The binder covers an alanine-rich helical surface on a DUF1203 domain-containing protein from Hyphomicrobiales, along with the edge of a neighbouring strand and nearby loops.

Target sequence: MPFRIRGIDPAAVAAAFALDDDGLAAIGAVRVIAEAGGGYPCRITLEEAEAGEDLILMNYEHQPASSPYGSRGPIYVRRRGLDRAGPLVLDHVPAQIRTRLLSVRAYDAADMIVEAEVVEGTELEALATAWLARPAIAYLHVHFARRGCFAARVERA

Starting design, a 64-residue minibinder: SLRRKVEERARELGITWEEFERAMRELGQVPRKILEIIEASEDPSNDKLVDAAVAVAEVYLARQ

Folding the sequences together gives this model.
């Protein structure tokens, strides 16, 4: 099974927590306090935020490609975990992803989508293993299917 | 100005303005927007933003 799941680099977003409300609006972001009952998956820690946590909901360019598939959309970032030296890298599917319906997109080296599927999160490991065995596929992006939010990047290990 | 405050704080860490600017541009959309705010603001009193921006640039440059 040779894949890894990569969260967003903390350095790419950490300074957003130093902005006031006007600064956050300028980057397409808002403060949110996590309510009880879940639904706040963080892209830094790859964990659900806890009730009462201070979050930023931002429009994030998860695919900065110059191809037609360049894309941005909403993500949550929690204040916890921003002091990490680099992106979190996992060799397994975290619970926030495993428990959700996913839109999975396979990109080639030119950042063009060459495969796409909607699968339950419990199916991601098998899908990633099969797709990343194909040389034409360079990497995957995982989105939560319902709201379309970027969840993580998947690469060969 | 806020830019001058950032330059002073970065210099204390051995980081030139040019290195800081490059780091912020390469880190992505959020640091690029923060760089715009820094260059536009006359108010040097936002220590929280200065410290945060210099810290992320330092982390990025240390990886090089």
């Amino acid at each position: 099974m040779p894949f890894r799941i990569r969260g967003i680099d903390p350095a790419a977003v950490a300074a957003a927590f130093a902005l006031d409300d006007d600064g956050l609006a300028a980057i397409g972001a808002v403060r949110v306090i996590a309510e009880a009952g879940g639904g706040y998956p963080c892209r830094i820690t790859l964990e659900e935020a806890e009730a009462g946590e201070d979050l930023i909901l931002m429009n994030y360019e998860h695919q900065p490609a110059s191809s037609p598939y360049g894309s941005r959309g909403p993500i949550y970032v929690r204040r916890r975990g921003l002091d990490r030296a680099g992106p979190l890298v996992l060799d397994h599917v975290p619970a926030q992803i495993r428990t959700r319906l996913l839109s999975v997109r396979a990109y080639d080296a030119a950042d063009m989508i060459v495969e796409a599927e909607v699968v339950e999160g419990t199916e991601l490991e098998a899908l990633a293993t099969a797709w990343l065995a194909r040389p034409a596929i360079a990497y995957l992006h995982v989105h939560f299917a319902r709201r379309g939010c970027f969840a993580a990047r998947v690469e060969r290990a | 100005s806020l830019r001058r405050k950032v330059e002073e704080r970065a210099r204390e860490l051995g980081i030139t303005w040019e290195e800081f600017e490059r780091a912020m541009r390469e880190l992505g959309q959020v640091p690029r927007k923060i760089l715009e705010i820094i260059e536009a603001s006359e108010d040097p009193s936002n220590d929280k933003l200065v410290d945060a921006a210099v810290a992320v640039a330092e982390v990025y440059l240390a990886r090089q």

Every structure and binding outcome here is computed, with none measured. Each mutant carries one substitution in the binder and is compared with the incumbent, the best design so far.

## Mutant 1: P31A

Is P31A, in binder helix 3, predicted to strengthen or weaken binding?

Prediction: Weaken it greatly, so the starting design stays. Proline rests against target A12, which alanine only grazes. Binder Q29 also loses its hydrogen bond to the backbone of target N59. The ring may help seat this end of the helix, and a methyl group offers little in its place.

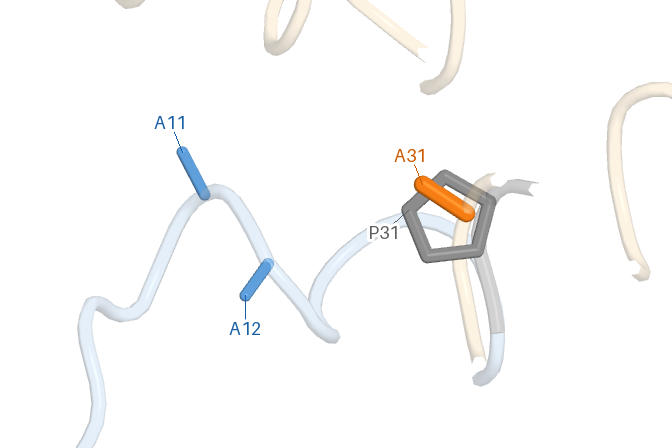
P31A beside target A11 and A12, with the old side chain gray, the new one orange and target residues blue. Dashes in these pictures mark polar contacts in a single prediction; the text counts only contacts that most of the models share.

## Mutant 2: L49F

Would the binder be expected to bind better or worse after L49F, in helix 4?

Prediction: Worse. Leucine lies against target L19, and phenylalanine extends that contact to G23 and A26. Contacts shift elsewhere, however: binder Q29 loses its bond to target N59, and binder I34 leaves target A15. The ring seems to fit only by moving the binder.

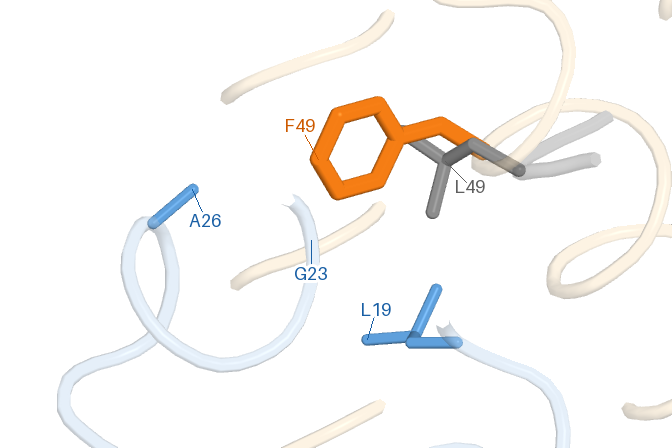
L49F near target L19, G23 and A26, with the old binder overlaid on the new pose.

## Mutant 3: Q29R

Does Q29R, in helix 3, show enhanced predicted affinity over the incumbent?

Prediction: Yes, enhanced, and it becomes the incumbent. Glutamine hydrogen-bonds to the backbone of target N59 and E61. Arginine keeps the N59 backbone bond, adds one to that residue's side chain, and lies along N59, E61 and R72. This broader fit apparently outweighs having a positive charge near target R72.

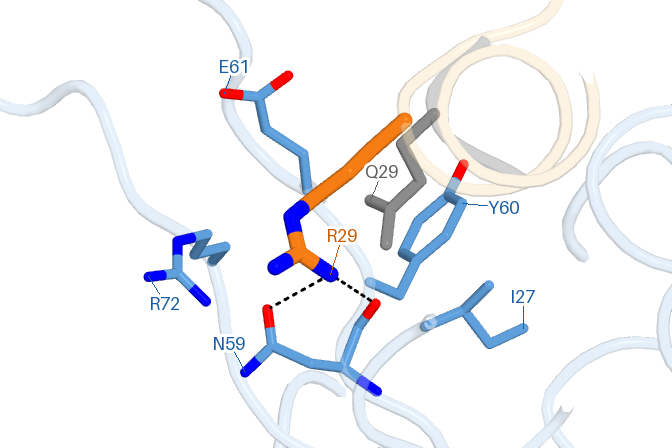
Q29R with target I27, N59, Y60, E61 and R72.

## Mutant 4: S45T

Is S45T, in a binder loop, predicted to be a poorer binder than the incumbent?

Prediction: No, an equivalent one, and S45 stays. Neither serine nor threonine makes lasting contact with the target, so the added methyl probably has little to affect.

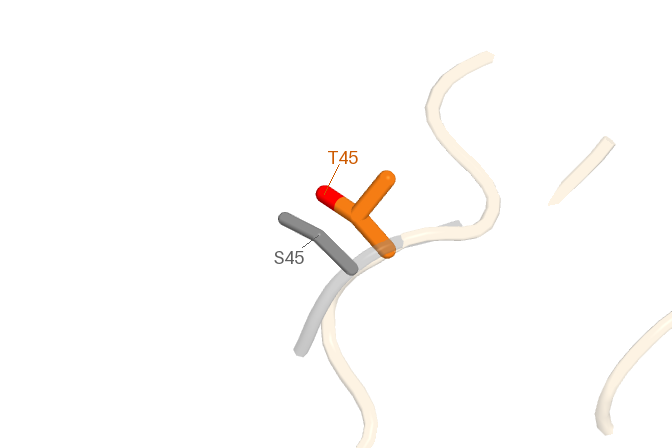
S45T, with no target residue close enough to be drawn.

## Mutant 5: R29K

Suppose R29K were present in helix 3. Would the modelled binding become poorer?

Prediction: Yes, far poorer. Lysine forms a salt bridge with target E61 but gives up arginine's hydrogen bonds to N59. It also stops resting against target R72 while keeping a like charge near it. Positive charge alone is evidently not what this position needs.

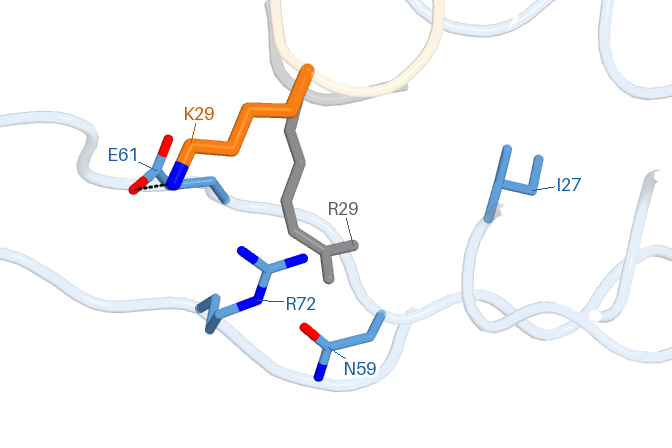
R29K with target I27, N59, E61 and R72.

## Mutant 6: N46L

Could N46L, in the loop before helix 4, cost the binder some of its predicted grip?

Prediction: Yes, the grip loosens. Asparagine lightly brushes target A18, whereas leucine brushes D20, and binder D43 now sits near that same acidic residue. Repulsion between the aspartates, or the loss of a polar amide, may be responsible.

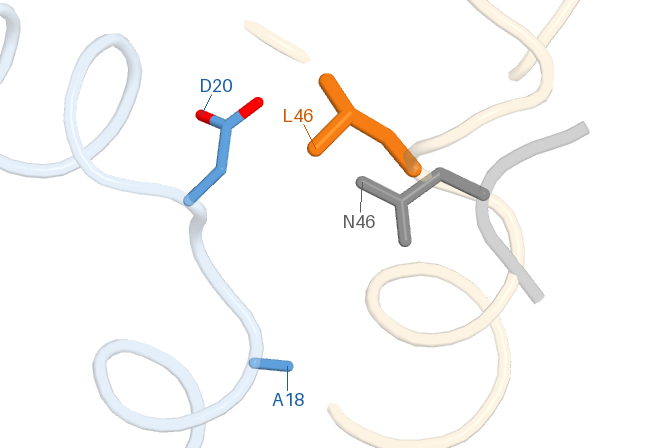
N46L near target A18 and D20.

## Mutant 7: V30F

Is V30F, in helix 3, predicted to strengthen or weaken binding?

Prediction: Weaken it severely. Valine is loosely surrounded by target A12, V13, A16, I27, M58 and N59. With phenylalanine, the binder cannot be placed reliably, so its new contacts are unknown. The hollow may be too small for a ring.

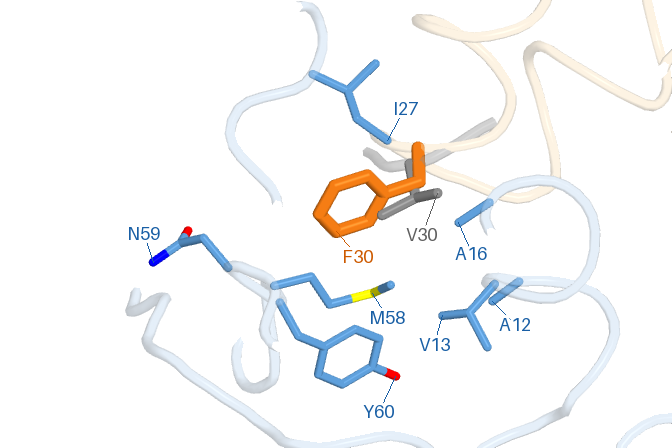
V30F among target A12, V13, A16, I27, M58, N59 and Y60.

## Mutant 8: P31N

Would the binder be expected to bind better or worse after P31N, in helix 3?

Prediction: Better, and this design, carrying Q29R and P31N, is the new incumbent. Where proline simply leans on target A12, asparagine hydrogen-bonds to the backbone of A11 and A12. Binder V30 also settles against target V13. Alanine side chains cannot form hydrogen bonds, but a compact amide seems well suited to reaching the backbone beside them.

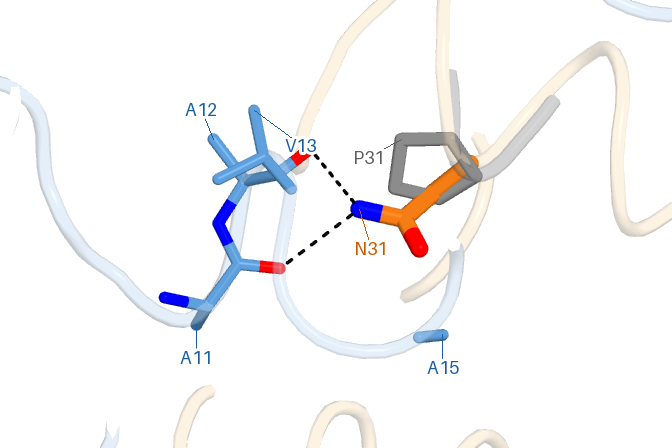
P31N with target A11, A12, V13 and A15.

## Mutant 9: R32Y

Does R32Y, in helix 3, show enhanced predicted affinity over the incumbent?

Prediction: No, comparable, and R32 stays. Arginine's salt bridge with target E61 disappears, and tyrosine finds no consistent partner. Binder R29 also loses part of its contact with target N59. The bridge appears dispensable, as exposed ion pairs often are.

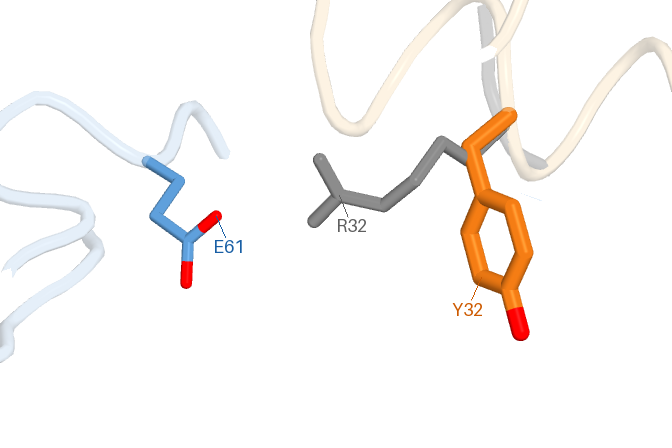
R32Y near target E61.

## Mutant 10: L49A

Is L49A, in helix 4, predicted to be a poorer binder than the incumbent?

Prediction: Yes, a poorer one. Leucine covers target A18 and L19, while alanine hardly reaches either. A new contact between binder I37 and target A26 does not compensate. Shortening the side chain probably leaves this hydrophobic patch underfilled.

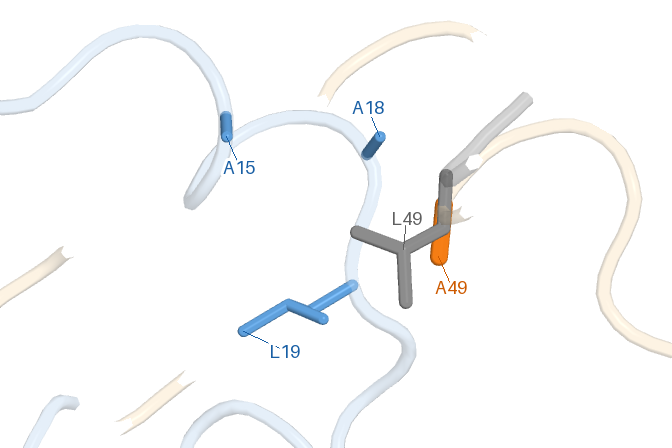
L49A with target A15, A18 and L19.

## Mutant 11: L49Y

Suppose L49Y were present in helix 4. Would the modelled binding become poorer?

Prediction: Yes, much poorer. Tyrosine keeps leucine's contact with target L19 but loses A18, and binder V56 replaces A52 against target A15. Together with the phenylalanine and alanine results, this suggests a site sized for a medium aliphatic side chain.

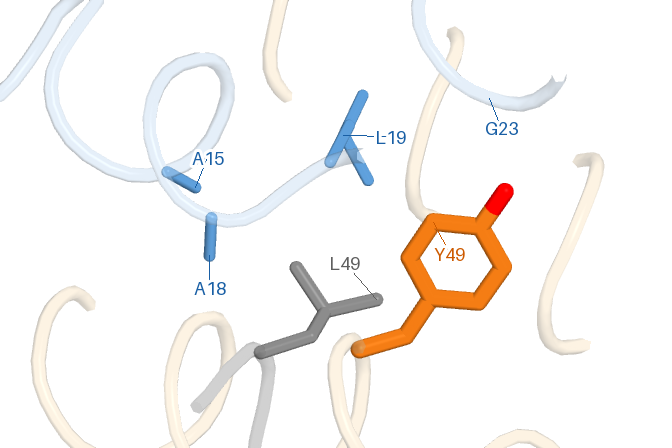
L49Y with target A15, A18, L19 and G23.

## Mutant 12: L27W

Could L27W, in helix 2, cost the binder some of its predicted grip?

Prediction: Yes, the grip loosens sharply. Leucine shares target A11 with binder V56. Tryptophan spreads across target D9, A11 and A12, but V56 loses its contact. The bulky indole may prop helix 4 away from the target, so touching more residues need not mean fitting better.

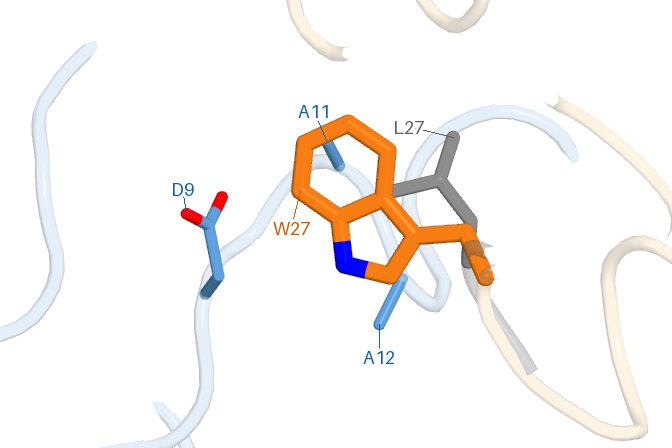
L27W with target D9, A11 and A12.

## Mutant 13: V30F with N31 present

Is V30F predicted to strengthen or weaken binding now that its neighbour is asparagine?

Prediction: Weaken it greatly, as before. Valine sits against target V13, and phenylalanine reaches beyond it to I27, M58, N59 and Y60. Binder R29 no longer lies snugly against target N59. Crowding is again a plausible cause, with the ring intruding on its neighbour's space.

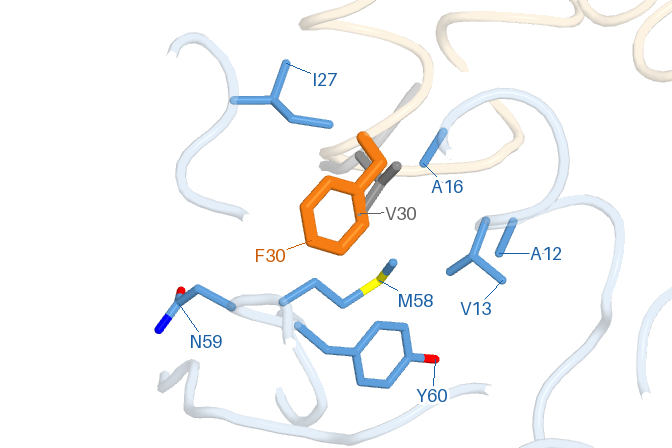
V30F in the N31 design, among target A12, V13, A16, I27, M58, N59 and Y60.

## Mutant 14: L27P

Would the binder be expected to bind better or worse after L27P, in helix 2?

Prediction: Far worse. Proline touches target A12 instead of leucine's partner, A11. Binder N31 loses its bond to the A12 backbone, and binder R29 fits less closely against target N59. Proline lacks the backbone NH that a helix uses, so it may distort the turn leading to these residues.

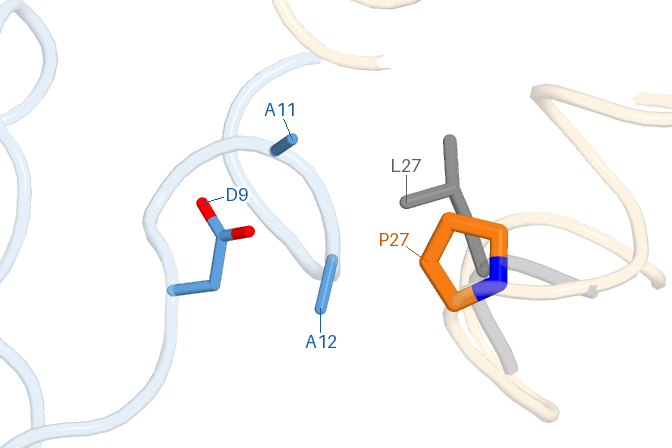
L27P with target D9, A11 and A12.

## Mutant 15: N31F

Does N31F, in helix 3, show enhanced predicted affinity over the incumbent?

Prediction: No, greatly diminished. Phenylalanine's side chain cannot replace asparagine's hydrogen bonds to the backbone of target A11 and A12, and no dependable bound arrangement emerges. With alanine also faring badly, this position seems to need a close, compact fit, ideally with hydrogen bonding.

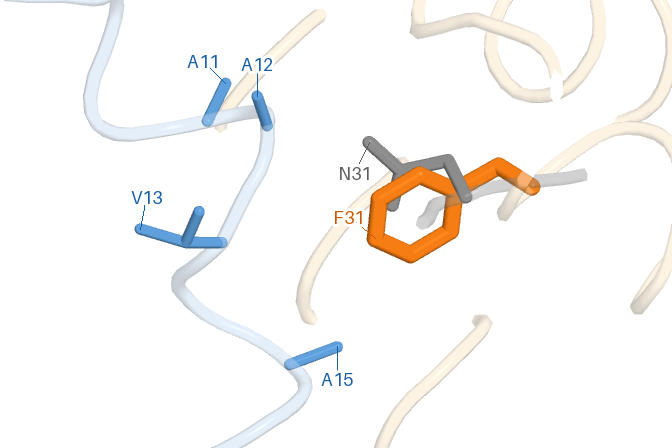
N31F with target A11, A12, V13 and A15.

## Mutant 16: I37E

Is I37E, in helix 3, predicted to be a poorer binder than the incumbent?

Prediction: No, an equivalent one, and I37 stays. Isoleucine rests on target G23 and glutamate on A26, while binder I34 picks up target A16 and I27. The position probably lies at the rim, where a charged tip can remain in water.

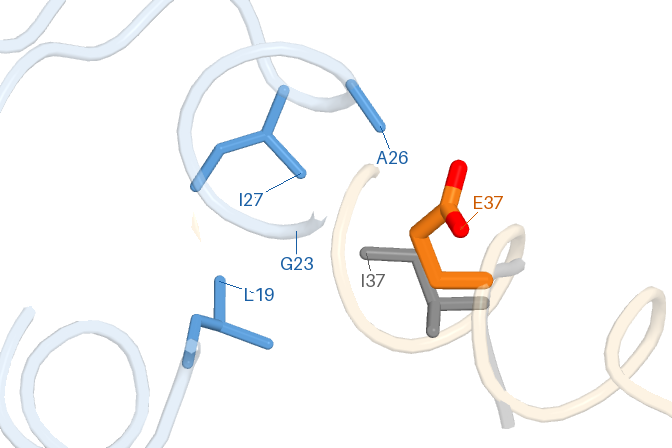
I37E with target L19, G23, A26 and I27.

## Mutant 17: V30S

Suppose V30S were present in helix 3. Would the modelled binding become poorer?

Prediction: Yes, poorer. Serine loses valine's contact with target V13 and only skims A12, M58 and N59. Binder R29 also loses its hydrogen bonds to target N59. Serine seems too small and polar for a hollow that phenylalanine overfills.

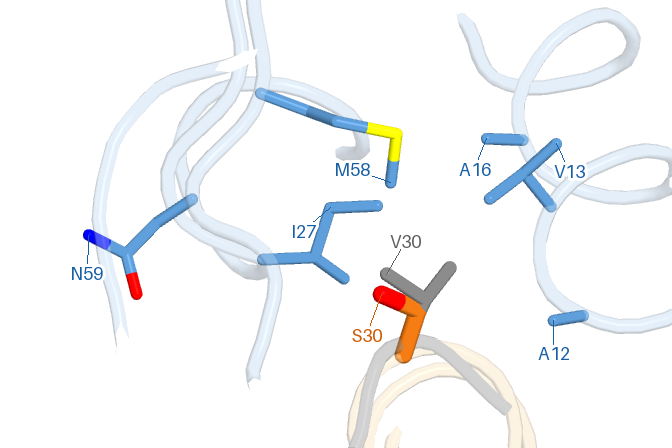
V30S among target A12, V13, A16, I27, M58 and N59.

## Mutant 18: R29L

Could R29L, in helix 3, cost the binder some of its predicted grip?

Prediction: No, the grip stays about the same, and R29 is retained. Leucine gives up the bonds to target N59 but still lies against E61 and R72, without charge repulsion. Binder K33 gains a hydrogen bond to the backbone of target I27. The N59 bonds therefore look replaceable. Contact with both E61 and R72, which arginine and leucine make but glutamine and lysine do not, may matter more.

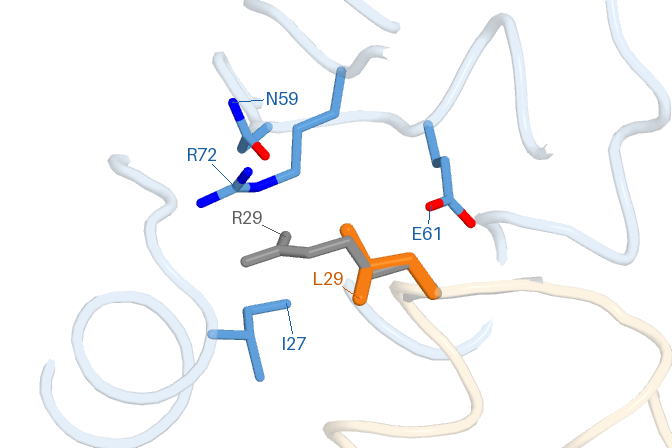
R29L with target I27, N59, E61 and R72.

## The overall best design

The final incumbent carries Q29R and P31N and is predicted to bind far better than the starting design, with a confidently modelled interface.

Final sequence: SLRRKVEERARELGITWEEFERAMRELGRVNRKILEIIEASEDPSNDKLVDAAVAVAEVYLARQ

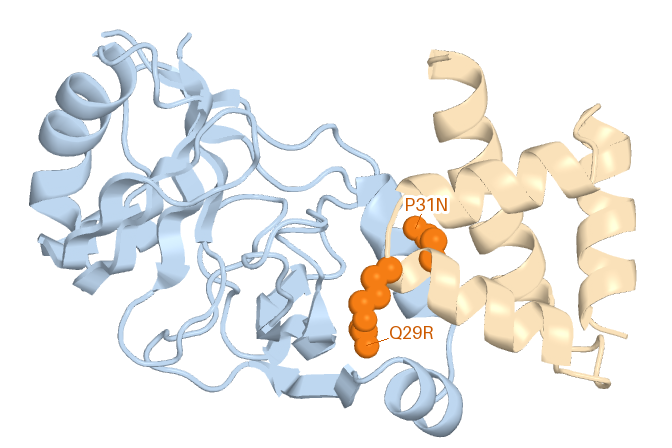
The final complex, with the target pale blue, the binder pale orange and the side chains that differ from the start as orange spheres.

## What this target wants

The predictions favor a close fit at binder positions 29 to 31. Position 29 does best with arginine or leucine lying against target E61 and R72, position 30 with a small hydrophobic valine against target V13, and position 31 with asparagine bonding to the backbone of target A11 and A12.

On either side, they favor leucine at 27, against target A11, and at 49, over target A18 and L19. Asparagine is preferred to leucine at 46, where it bonds to the target A18 backbone in the final model. Binder I34, A52 and V56 add hydrophobic cover and R63 pairs with target D9, though none of these is tested. Positions 32, 37 and 45 each tolerate the one substitution tried.

The predictions argue against aromatic rings at 27, 30, 31 and 49, proline at 27 and lysine at 29. They also disfavor shrinking to serine at 30 or to alanine at 31 or 49. On this surface of mostly small side chains, they reward matching the available space over adding bulk.